Target: phosphopantetheine adenylyltransferase from Cyanobacteriota.

Target sequence: MIAIYPGSFDPITLGHLDIIQRGSRLFDLVIVAVLRNPSKVPLFSVQERLEQIRRTTKHLPNVEADGFDGLTVNYAQQRQAQVLLRGLRAISDFEVELQMAHTNKTLSTQIETVFLATSNEYSFLSSSVVKEIARFGGSVDHLVPPHIALDIYKCYNHNYPTANPTTMEITPPHQNMATVAPQEILQEQET

Starting binder sequence: MEYRYSPNATPVAIPAPRDAEGRLKVILLSPDGIRLLDASDVELGPPGELRPREGAEREDPWARLTPSQRRVVEELARKLAAQ

In silico complex, binder last:
């Protein structure tokens, strides 16, 4: 079975990696599929996100990264996938996610949605939360893979010197960074 | 079809057709086996695991599945049992 794991992955988080690793034990191939979304201003380009995913998943021989446009079910058909893989962060999202899965079923009857629960320690973790923390100079070392944390800190104009010279903290300059607040984590999964 | 999973196997949930009352249904593959449940009867167990809530009604999980849904459920059940 081939599974598509769609999302923005802007950036990839430890919550995403948890789902990818568990998915890799269930499917013959997992395609981590970066949606090209022109209605958002991404932190990383599609190519940067693909490279980040490939570095993060190089220990998983049955995991690939790819970019796509348009409807996820059409992409899944193009890749001859049978499954859309989704992560659940909180059970309050489950009925909304089921309604979206039923909508996708009206578009393609051949594609099944499979849900995995995110580990409890990542239940509130989203790319938007990561970006918000980093934008205000907070550490994200515990929320993303280490090489991804470095990529994030570079985006937000690193301040020198920091209060902790062994840990880099970034205080963003006076930029208006409209991001999704943590209470809006549920909407992050749709992309 | 009757699969048994390792206690450490990751639970999975798959959308099932709505019932006659229009309720959202799900197939849950968990250490307790394969169950057809109302979506409202699924809980997150610690840590971050999907499980039936206490008192959830048990239904035949194979009733009303399409051939493609049955194949996906069977293959996942086999993969989960091998862990």
């Amino acid at each position: 079975m081939i599974a598509i794991y769609p999302g923005s992955f802007d950036p990839i988080t430890l919550g995403h990696l948890d789902i990818i690793q568990r998915g890799s034990r269930l499917f013959d191939l997992v395609i981590v599929a970066v949606l090209r979304n022109p209605s958002k201003v991404p932190l990383f380009s599609v190519q940067e996100r693909l490279e980040q995913i490939r570095r993060t998943t190089k220990h998983l021989p049955n995991v690939e990264a790819d970019g796509f446009d348009g409807l996820t079910v059409n992409y899944a058909q193009q890749r001859q996938a049978q499954v859309l893989l989704r992560g659940l962060r909180a059970i309050s999202d489950f009925e909304v996610e089921l309604q979206m899965a039923h909508t996708n079923k009206t578009l393609s009857t051949q594609i099944e949605t499979v849900f995995l629960a995110t580990s409890n320690e990542y239940s509130f973790l989203s790319s938007s939360v990561v970006k918000e923390i980093a934008r205000f100079g907070g550490s994200v070392d515990h929320l993303v893979p280490p090489h991804i944390a470095l990529d994030i800190y570079k985006c937000y104009n690193h301040n020198y010197p920091t209060a902790n010279p062994t840990t880099m903290e970034i205080t963003p300059p006076h930029q208006n960074m409209a991001t999704v607040a943590p209470q809006e984590i549920l909407q992050e999964q749709e992309t | 079809m009757e699969y048994r999973y390792s206690p450490n196997a990751t639970p999975v949930a798959i959308p099932a057709p709505r019932d006659a009352e229009g309720r959202l249904k799900v197939i849950l593959l968990s250490p307790d086996g394969i169950r057809l449940l109302d979506a409202s009867d699924v809980e997150l167990g610690p840590p971050g695991e999907l499980r039936p809530r206490e008192g959830a009604e048990r239904e035949d999980p194979w009733a009303r599945l399409t051939p493609s849904q049955r194949r996906v459920v069977e293959e996942l059940a086999r993969k989960l049992a091998a862990q």

All structures and binding effects described here were computed, not measured.

## Design 1: L24Q

Benchmarked against the starting binder, the L24Q variant ranked about equally for predicted binding. In a binder loop, Leu24 had rested against target Glu95 and Leu98. The more polar glutamine kept only Leu98, and binder Ala13 lost contact with target Phe94. Neither loss appeared costly, and the starting binder remained the incumbent.

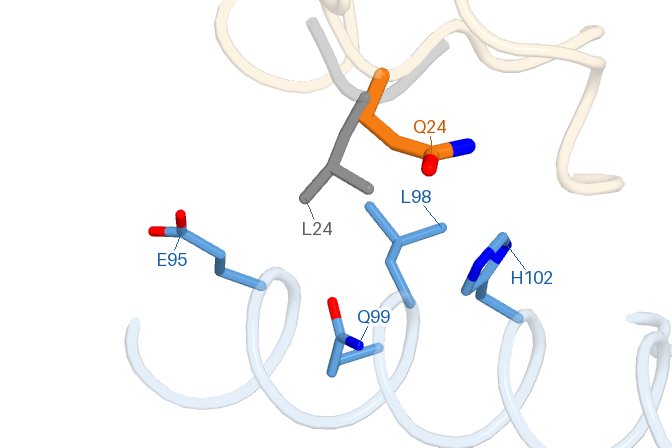
L24Q near target Glu95, Leu98, Gln99 and His102, with the old side chain in gray, the new one in orange and target residues in blue. Dashes in these pictures mark polar contacts in a single prediction; the text counts only contacts that most of the models share.

## Design 2: L24Q+P47D

With L24Q+P47D, the predicted affinity for the target rose. Binder Gln24 behaved as before, and Asp47, in another loop, only grazed target Asn120. Its neighbor Pro46, however, gained a backbone hydrogen bond to that asparagine, perhaps because removing a proline let the loop adjust. Since L24Q alone had been neutral, the gain pointed to P47D, by itself or together with Gln24. Both changes were carried forward.

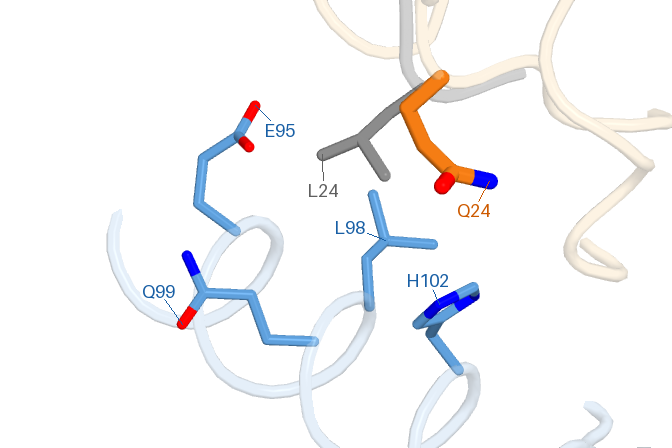
L24Q with target Glu95, Leu98, Gln99 and His102.

## Design 3: T10D

Versus the incumbent, T10D was predicted to bind about equally well. Binder loop residue Thr10 had only brushed target Arg22 and Leu116, whereas aspartate lay against Arg22 and formed salt bridges with it and Arg25. The cost of taking these charges out of water may have offset their attraction. The change was not kept.

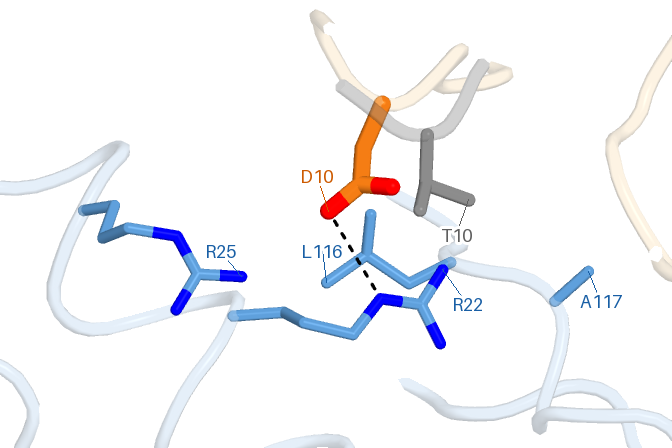
T10D with target Arg22, Arg25, Leu116 and Ala117.

## Design 4: I14F

The I14F variant was modelled as a far worse binder than the incumbent and was dropped. In the binder's first strand, phenylalanine still met target Val114 as Ile14 had, but adjacent binder Pro15 lost target Leu98. A new contact between binder Leu76 and target Leu26 did not compensate. The ring may have disturbed how the strand sat.

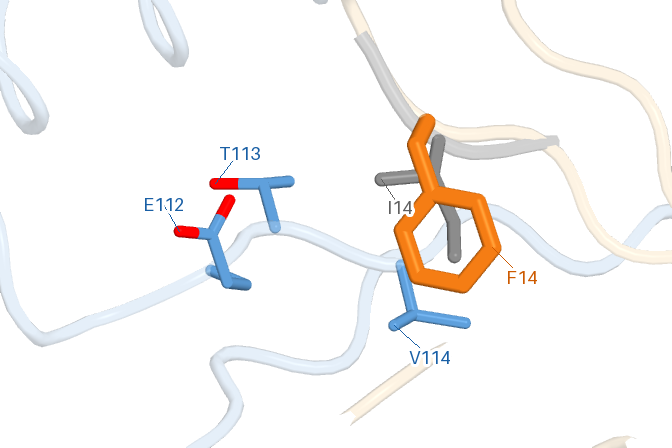
I14F with target Glu112, Thr113 and Val114.

## Design 5: I14K

In mutant I14K, computed target binding was greatly diminished. Lysine traded the binder's hydrophobic contact with target Val114 for a salt bridge with target Glu112. Together with I14F, this suggested that the site needed a compact, β-branched hydrophobic side chain, which also suits a strand. Ile14 stayed.

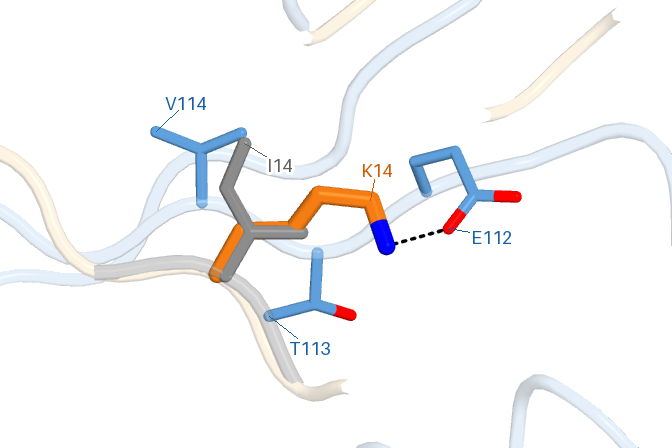
I14K with target Glu112, Thr113 and Val114.

## Design 6: T10Y+E75V

Set against the incumbent, T10Y+E75V ranked lower for predicted binding. Binder Tyr10 hardly reached target Arg22. In the binder helix, Val75 kept the contact with target Met1 and removed a negative charge near target Asp28. Elsewhere, binder Leu50 gained target Leu88, but binder Val12 and Leu76 lost target Val114 and Met1, respectively, and the hydrogen bond from binder Pro46 disappeared. Valine's poor fit to helices may have contributed, though neither change was tested alone. Both were discarded.

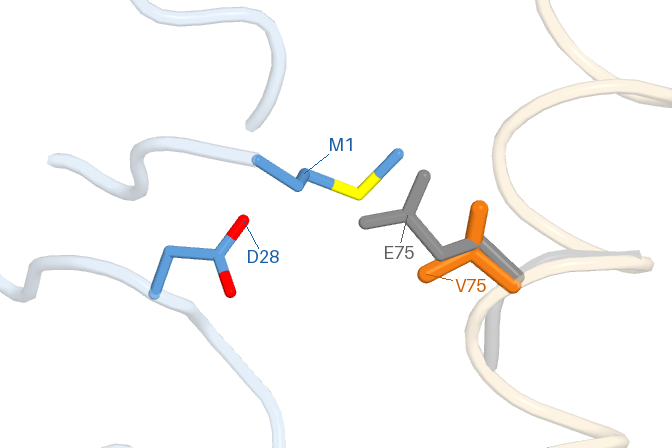
E75V with target Met1 and Asp28.

## Design 7: E75Y

With E75Y, the modelled affinity stayed about where it was. Tyrosine removed the same like-charge pairing, lay against target Met1 and Phe27, and hydrogen-bonded to target Asp28 and the backbone of Leu26 and Asp28. Meanwhile, binder Ser68 shifted its contacts and binder Leu76 lost target Met1, so gains and losses may have cancelled. Glu75 was retained.

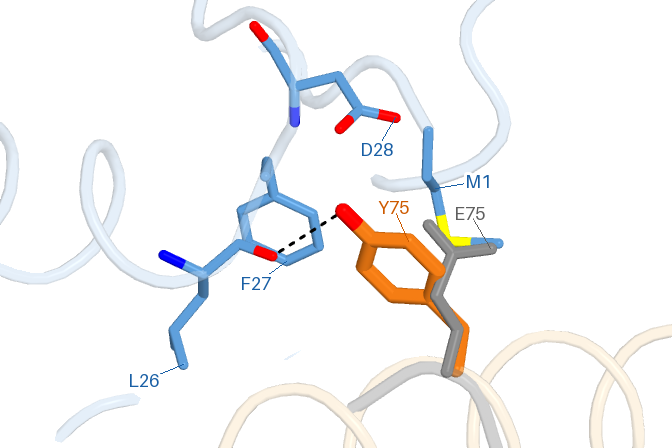
E75Y with target Met1, Leu26, Phe27 and Asp28.

## Design 8: T66V

Compared with the incumbent, T66V was expected to bind about as well. Binder loop residue Thr66 had skimmed target Glu112, and valine made no lasting contact. Binder Gln69 gained a hydrogen bond to that glutamate as Ser68 lost one, possibly an even exchange, while binder Leu44 parted from target Ile91. The incumbent stood.

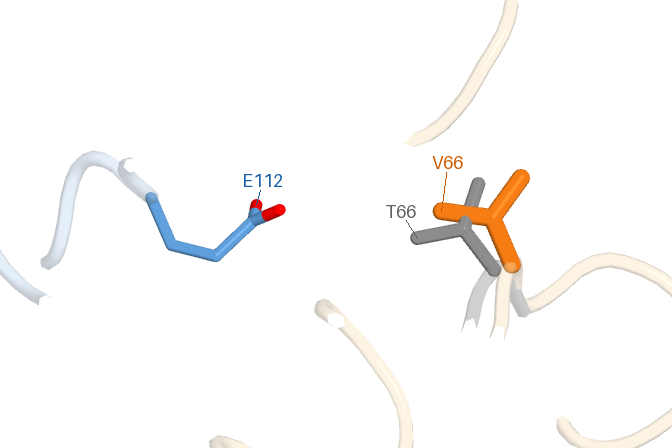
T66V with target Glu112.

## Design 9: R35N

For this target, the R35N variant was predicted to be a better binder than the incumbent. Neither arginine nor asparagine at this position in the binder's third strand held a contact with the target, so the contacts did not explain the gain. R35N joined L24Q+P47D in the new incumbent.

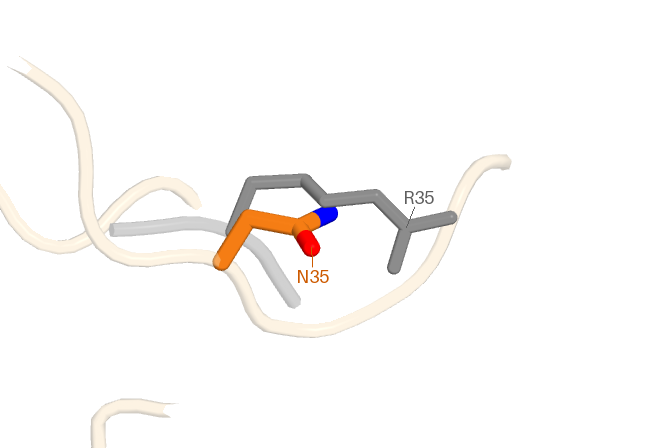
R35N, with no target residue close enough to be drawn.

## Design 10: E75M+L80V

In mutant E75M+L80V, predicted target binding was preserved. On the binder helix, Met75 touched target Met1 as glutamate had, while the shorter Val80 largely withdrew from target Leu26. Binder Ala13 and Leu76 lost packing against target Phe115 and Val114, respectively, and the backbone of binder Gln69 gained a hydrogen bond to target Glu112. The thinner packing had no evident net cost, but the pair was not kept.

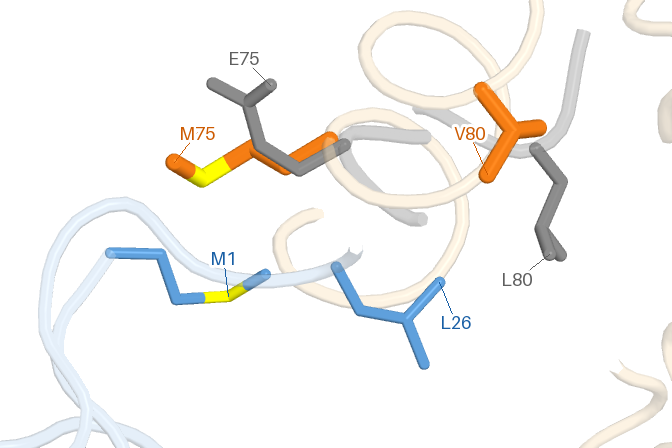
E75M+L80V with target Met1 and Leu26.

## Design 11: T10D

Benchmarked against the incumbent, which now carried R35N, T10D ranked about equally for computed binding. Binder Asp10 replaced threonine's glancing contacts with packing and a salt bridge to target Arg22. Charge pairing here again brought no clear benefit, and Thr10 stayed.

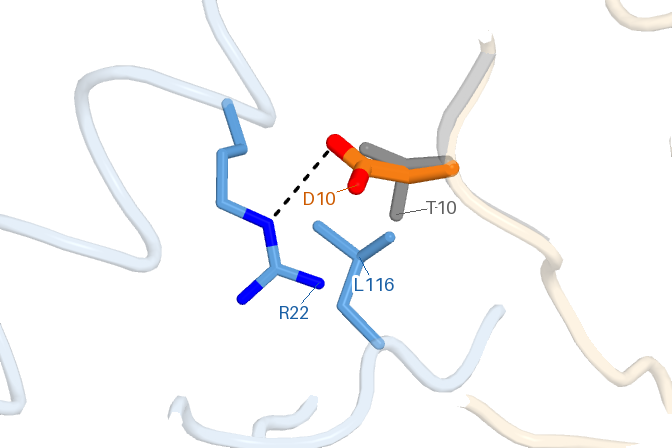
T10D with target Arg22 and Leu116.

## Design 12: V72I

With V72I, the expected affinity was essentially unchanged. In the binder helix, isoleucine met target Met1, Val83 and Glu112 just as valine had, so the extra carbon found no new partner. Binder Val12 lost target Val114, and binder Ser68 lost target Thr109 and Gln110. The change was set aside.

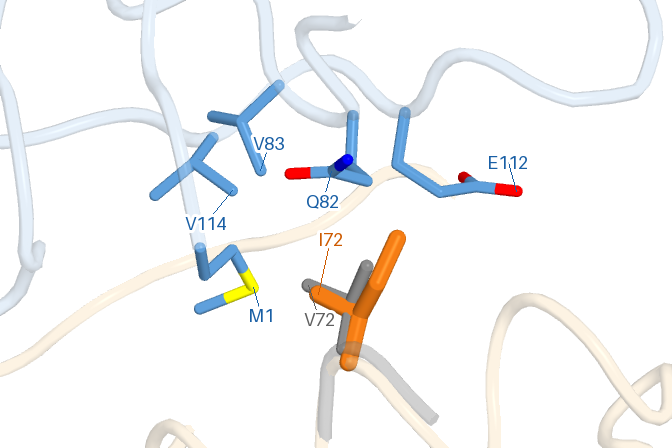
V72I with target Met1, Gln82, Val83, Glu112 and Val114.

## Design 13: R18K+I34V

Versus the incumbent, R18K+I34V was modelled to bind about equally well. Lysine gave up the faint contact between binder loop residue Arg18 and target Gln99, and binder strand position 34 engaged the target with neither side chain. These conservative changes probably lay too far out to matter, and neither was kept.

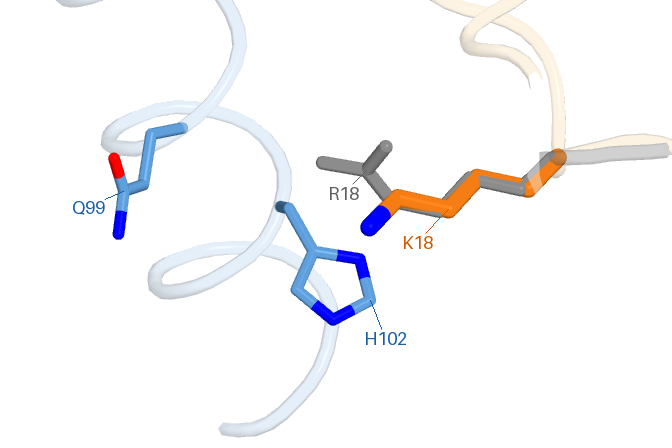
R18K with target Gln99 and His102.

## Design 14: R71Q

The R71Q variant was predicted to be about as good a binder as the incumbent. Arg71, on the binder helix, had only just reached target Gln82, and glutamine had no stable partner. That contact appeared dispensable, and the incumbent stood.

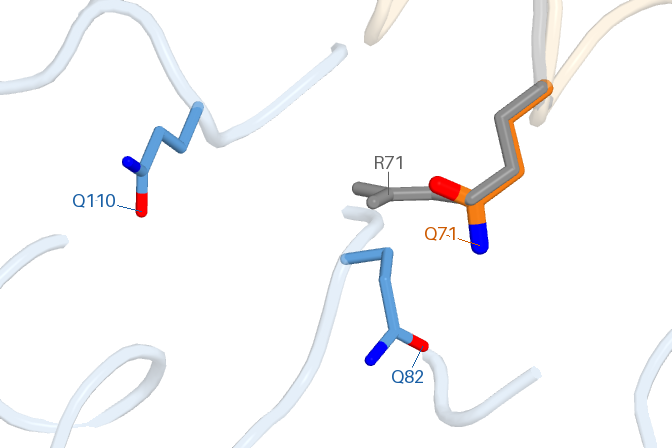
R71Q with target Gln82 and Gln110.

## Design 15: A13F+I14Y

In mutant A13F+I14Y, modelled target binding was sharply diminished. Binder Phe13 kept the strand's backbone hydrogen bond and packing with target Phe115 and added Phe94, while binder Tyr14 touched target Glu112 as well as Val114. Despite some gains elsewhere, binder Pro15, Leu44 and Ser68 lost target Ala101, Ala90 and Thr109, respectively. The result fitted the inferred preference for isoleucine at position 14, although the share due to A13F was unknown. Both changes were dropped.

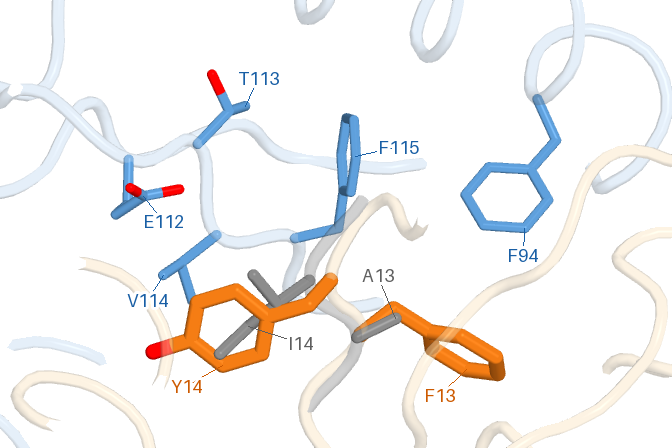
A13F+I14Y with target Phe94, Glu112, Thr113, Val114 and Phe115.

## Design 16: L44F+Q83S

Against the incumbent, L44F+Q83S ranked about level for predicted binding. In the binder's fourth strand, Phe44 extended leucine's contacts with target Ala90 and Ile91 to Leu88, Arg89 and Ala117. At the binder's C terminus, Ser83 lost glutamine's hydrogen bond to the backbone of target Arg25. Binder Glu49 also gained a salt bridge with target Arg22. The effects may have balanced or each been small, and the pair was not kept.

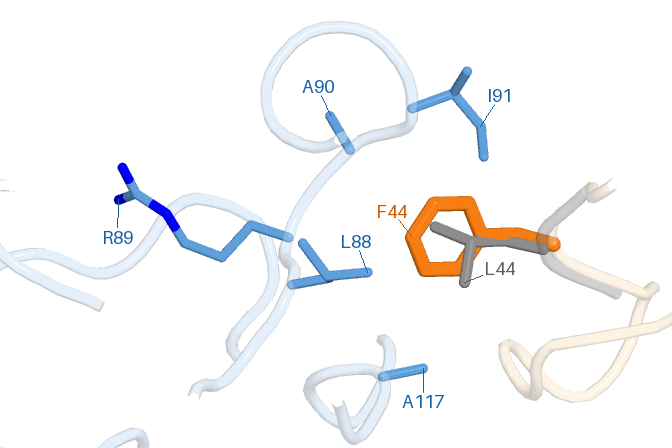
L44F with target Leu88, Arg89, Ala90, Ile91 and Ala117.

## Design 17: T66S

With T66S, the computed affinity held roughly steady. Serine preserved the binder loop's light touch on target Glu112, and binder Thr10 settled against target Arg22. The methyl group of Thr66 seemed to matter little, and the incumbent remained.

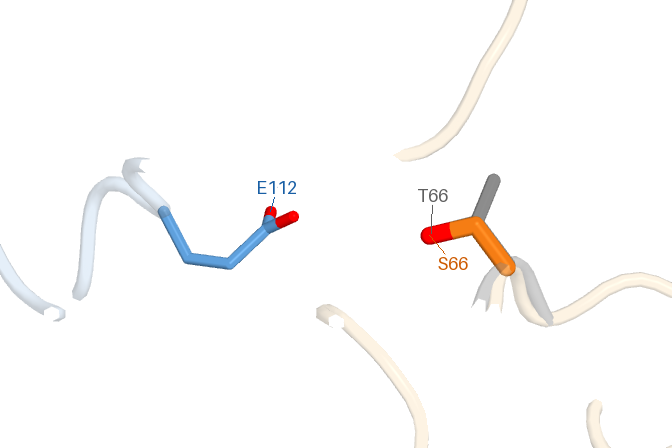
T66S with target Glu112.

## Design 18: Y5I

Versus the incumbent, Y5I was predicted to bind better, and it was carried forward. Neither tyrosine nor isoleucine in this N-terminal binder loop made a persistent target contact. An effect on the binder's own fold was possible, but the contacts offered no explanation.

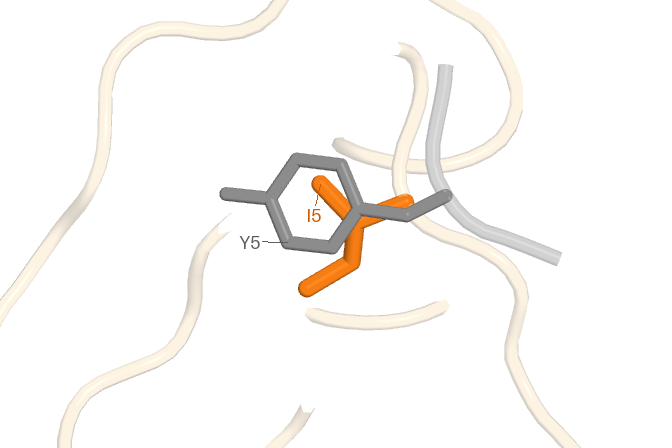
Y5I, with no target residue close enough to be drawn.

## Overall best design

The best design carried Y5I+L24Q+R35N+P47D. It ranked far above the starting binder for predicted binding, and its interface was modelled with confidence.

Final binder sequence: MEYRISPNATPVAIPAPRDAEGRQKVILLSPDGINLLDASDVELGPDGELRPREGAEREDPWARLTPSQRRVVEELARKLAAQ

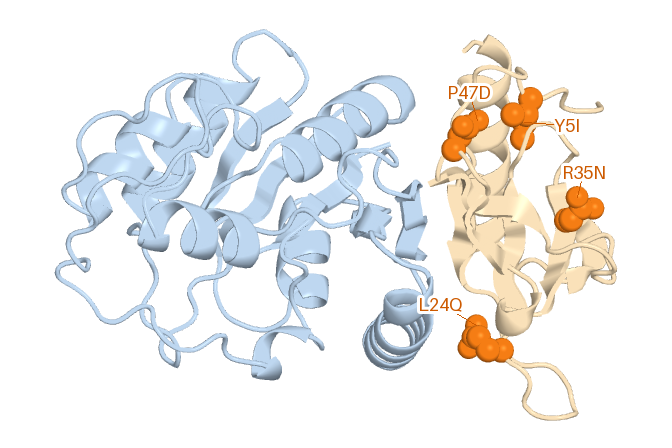
The whole final complex, with the target in pale blue, the binder in pale orange and side chains that differ from the start as orange spheres.

## What the predictions favored

The predictions favored a binder strand laid along target Val114 to Leu116, with hydrophobic Val12 on Leu116, Ala13 backbone-bonded to Phe115, and Pro15 against Leu98, Ala101, Thr113 and Phe115. Binder Ile14, on target Val114, was the most sensitive position tested and appeared to need a compact, branched aliphatic side chain.

Aliphatic side chains supplied much of the remaining interface. Binder Val72, Leu76 and Leu80 covered the patch around target Met1, Leu26, Phe27 and Val83, while binder Val26, Val42, Leu44 and Leu50 covered target Ala90, Phe94, Leu98 and Ala117. Polar binder residues added hydrogen bonds, Gln24 to target His102 and Ser68 to target Thr109 and Glu112. Binder Ile5, Asn35 and Asp47 (alongside Gln24) were also favored despite little or no direct contact.

Extra salt bridges from binder position 10 and extra hydrogen bonds from position 75 brought no predicted gain. The changes to avoid were the T10Y+E75V combination and, above all, an aromatic ring or lysine in place of binder Ile14.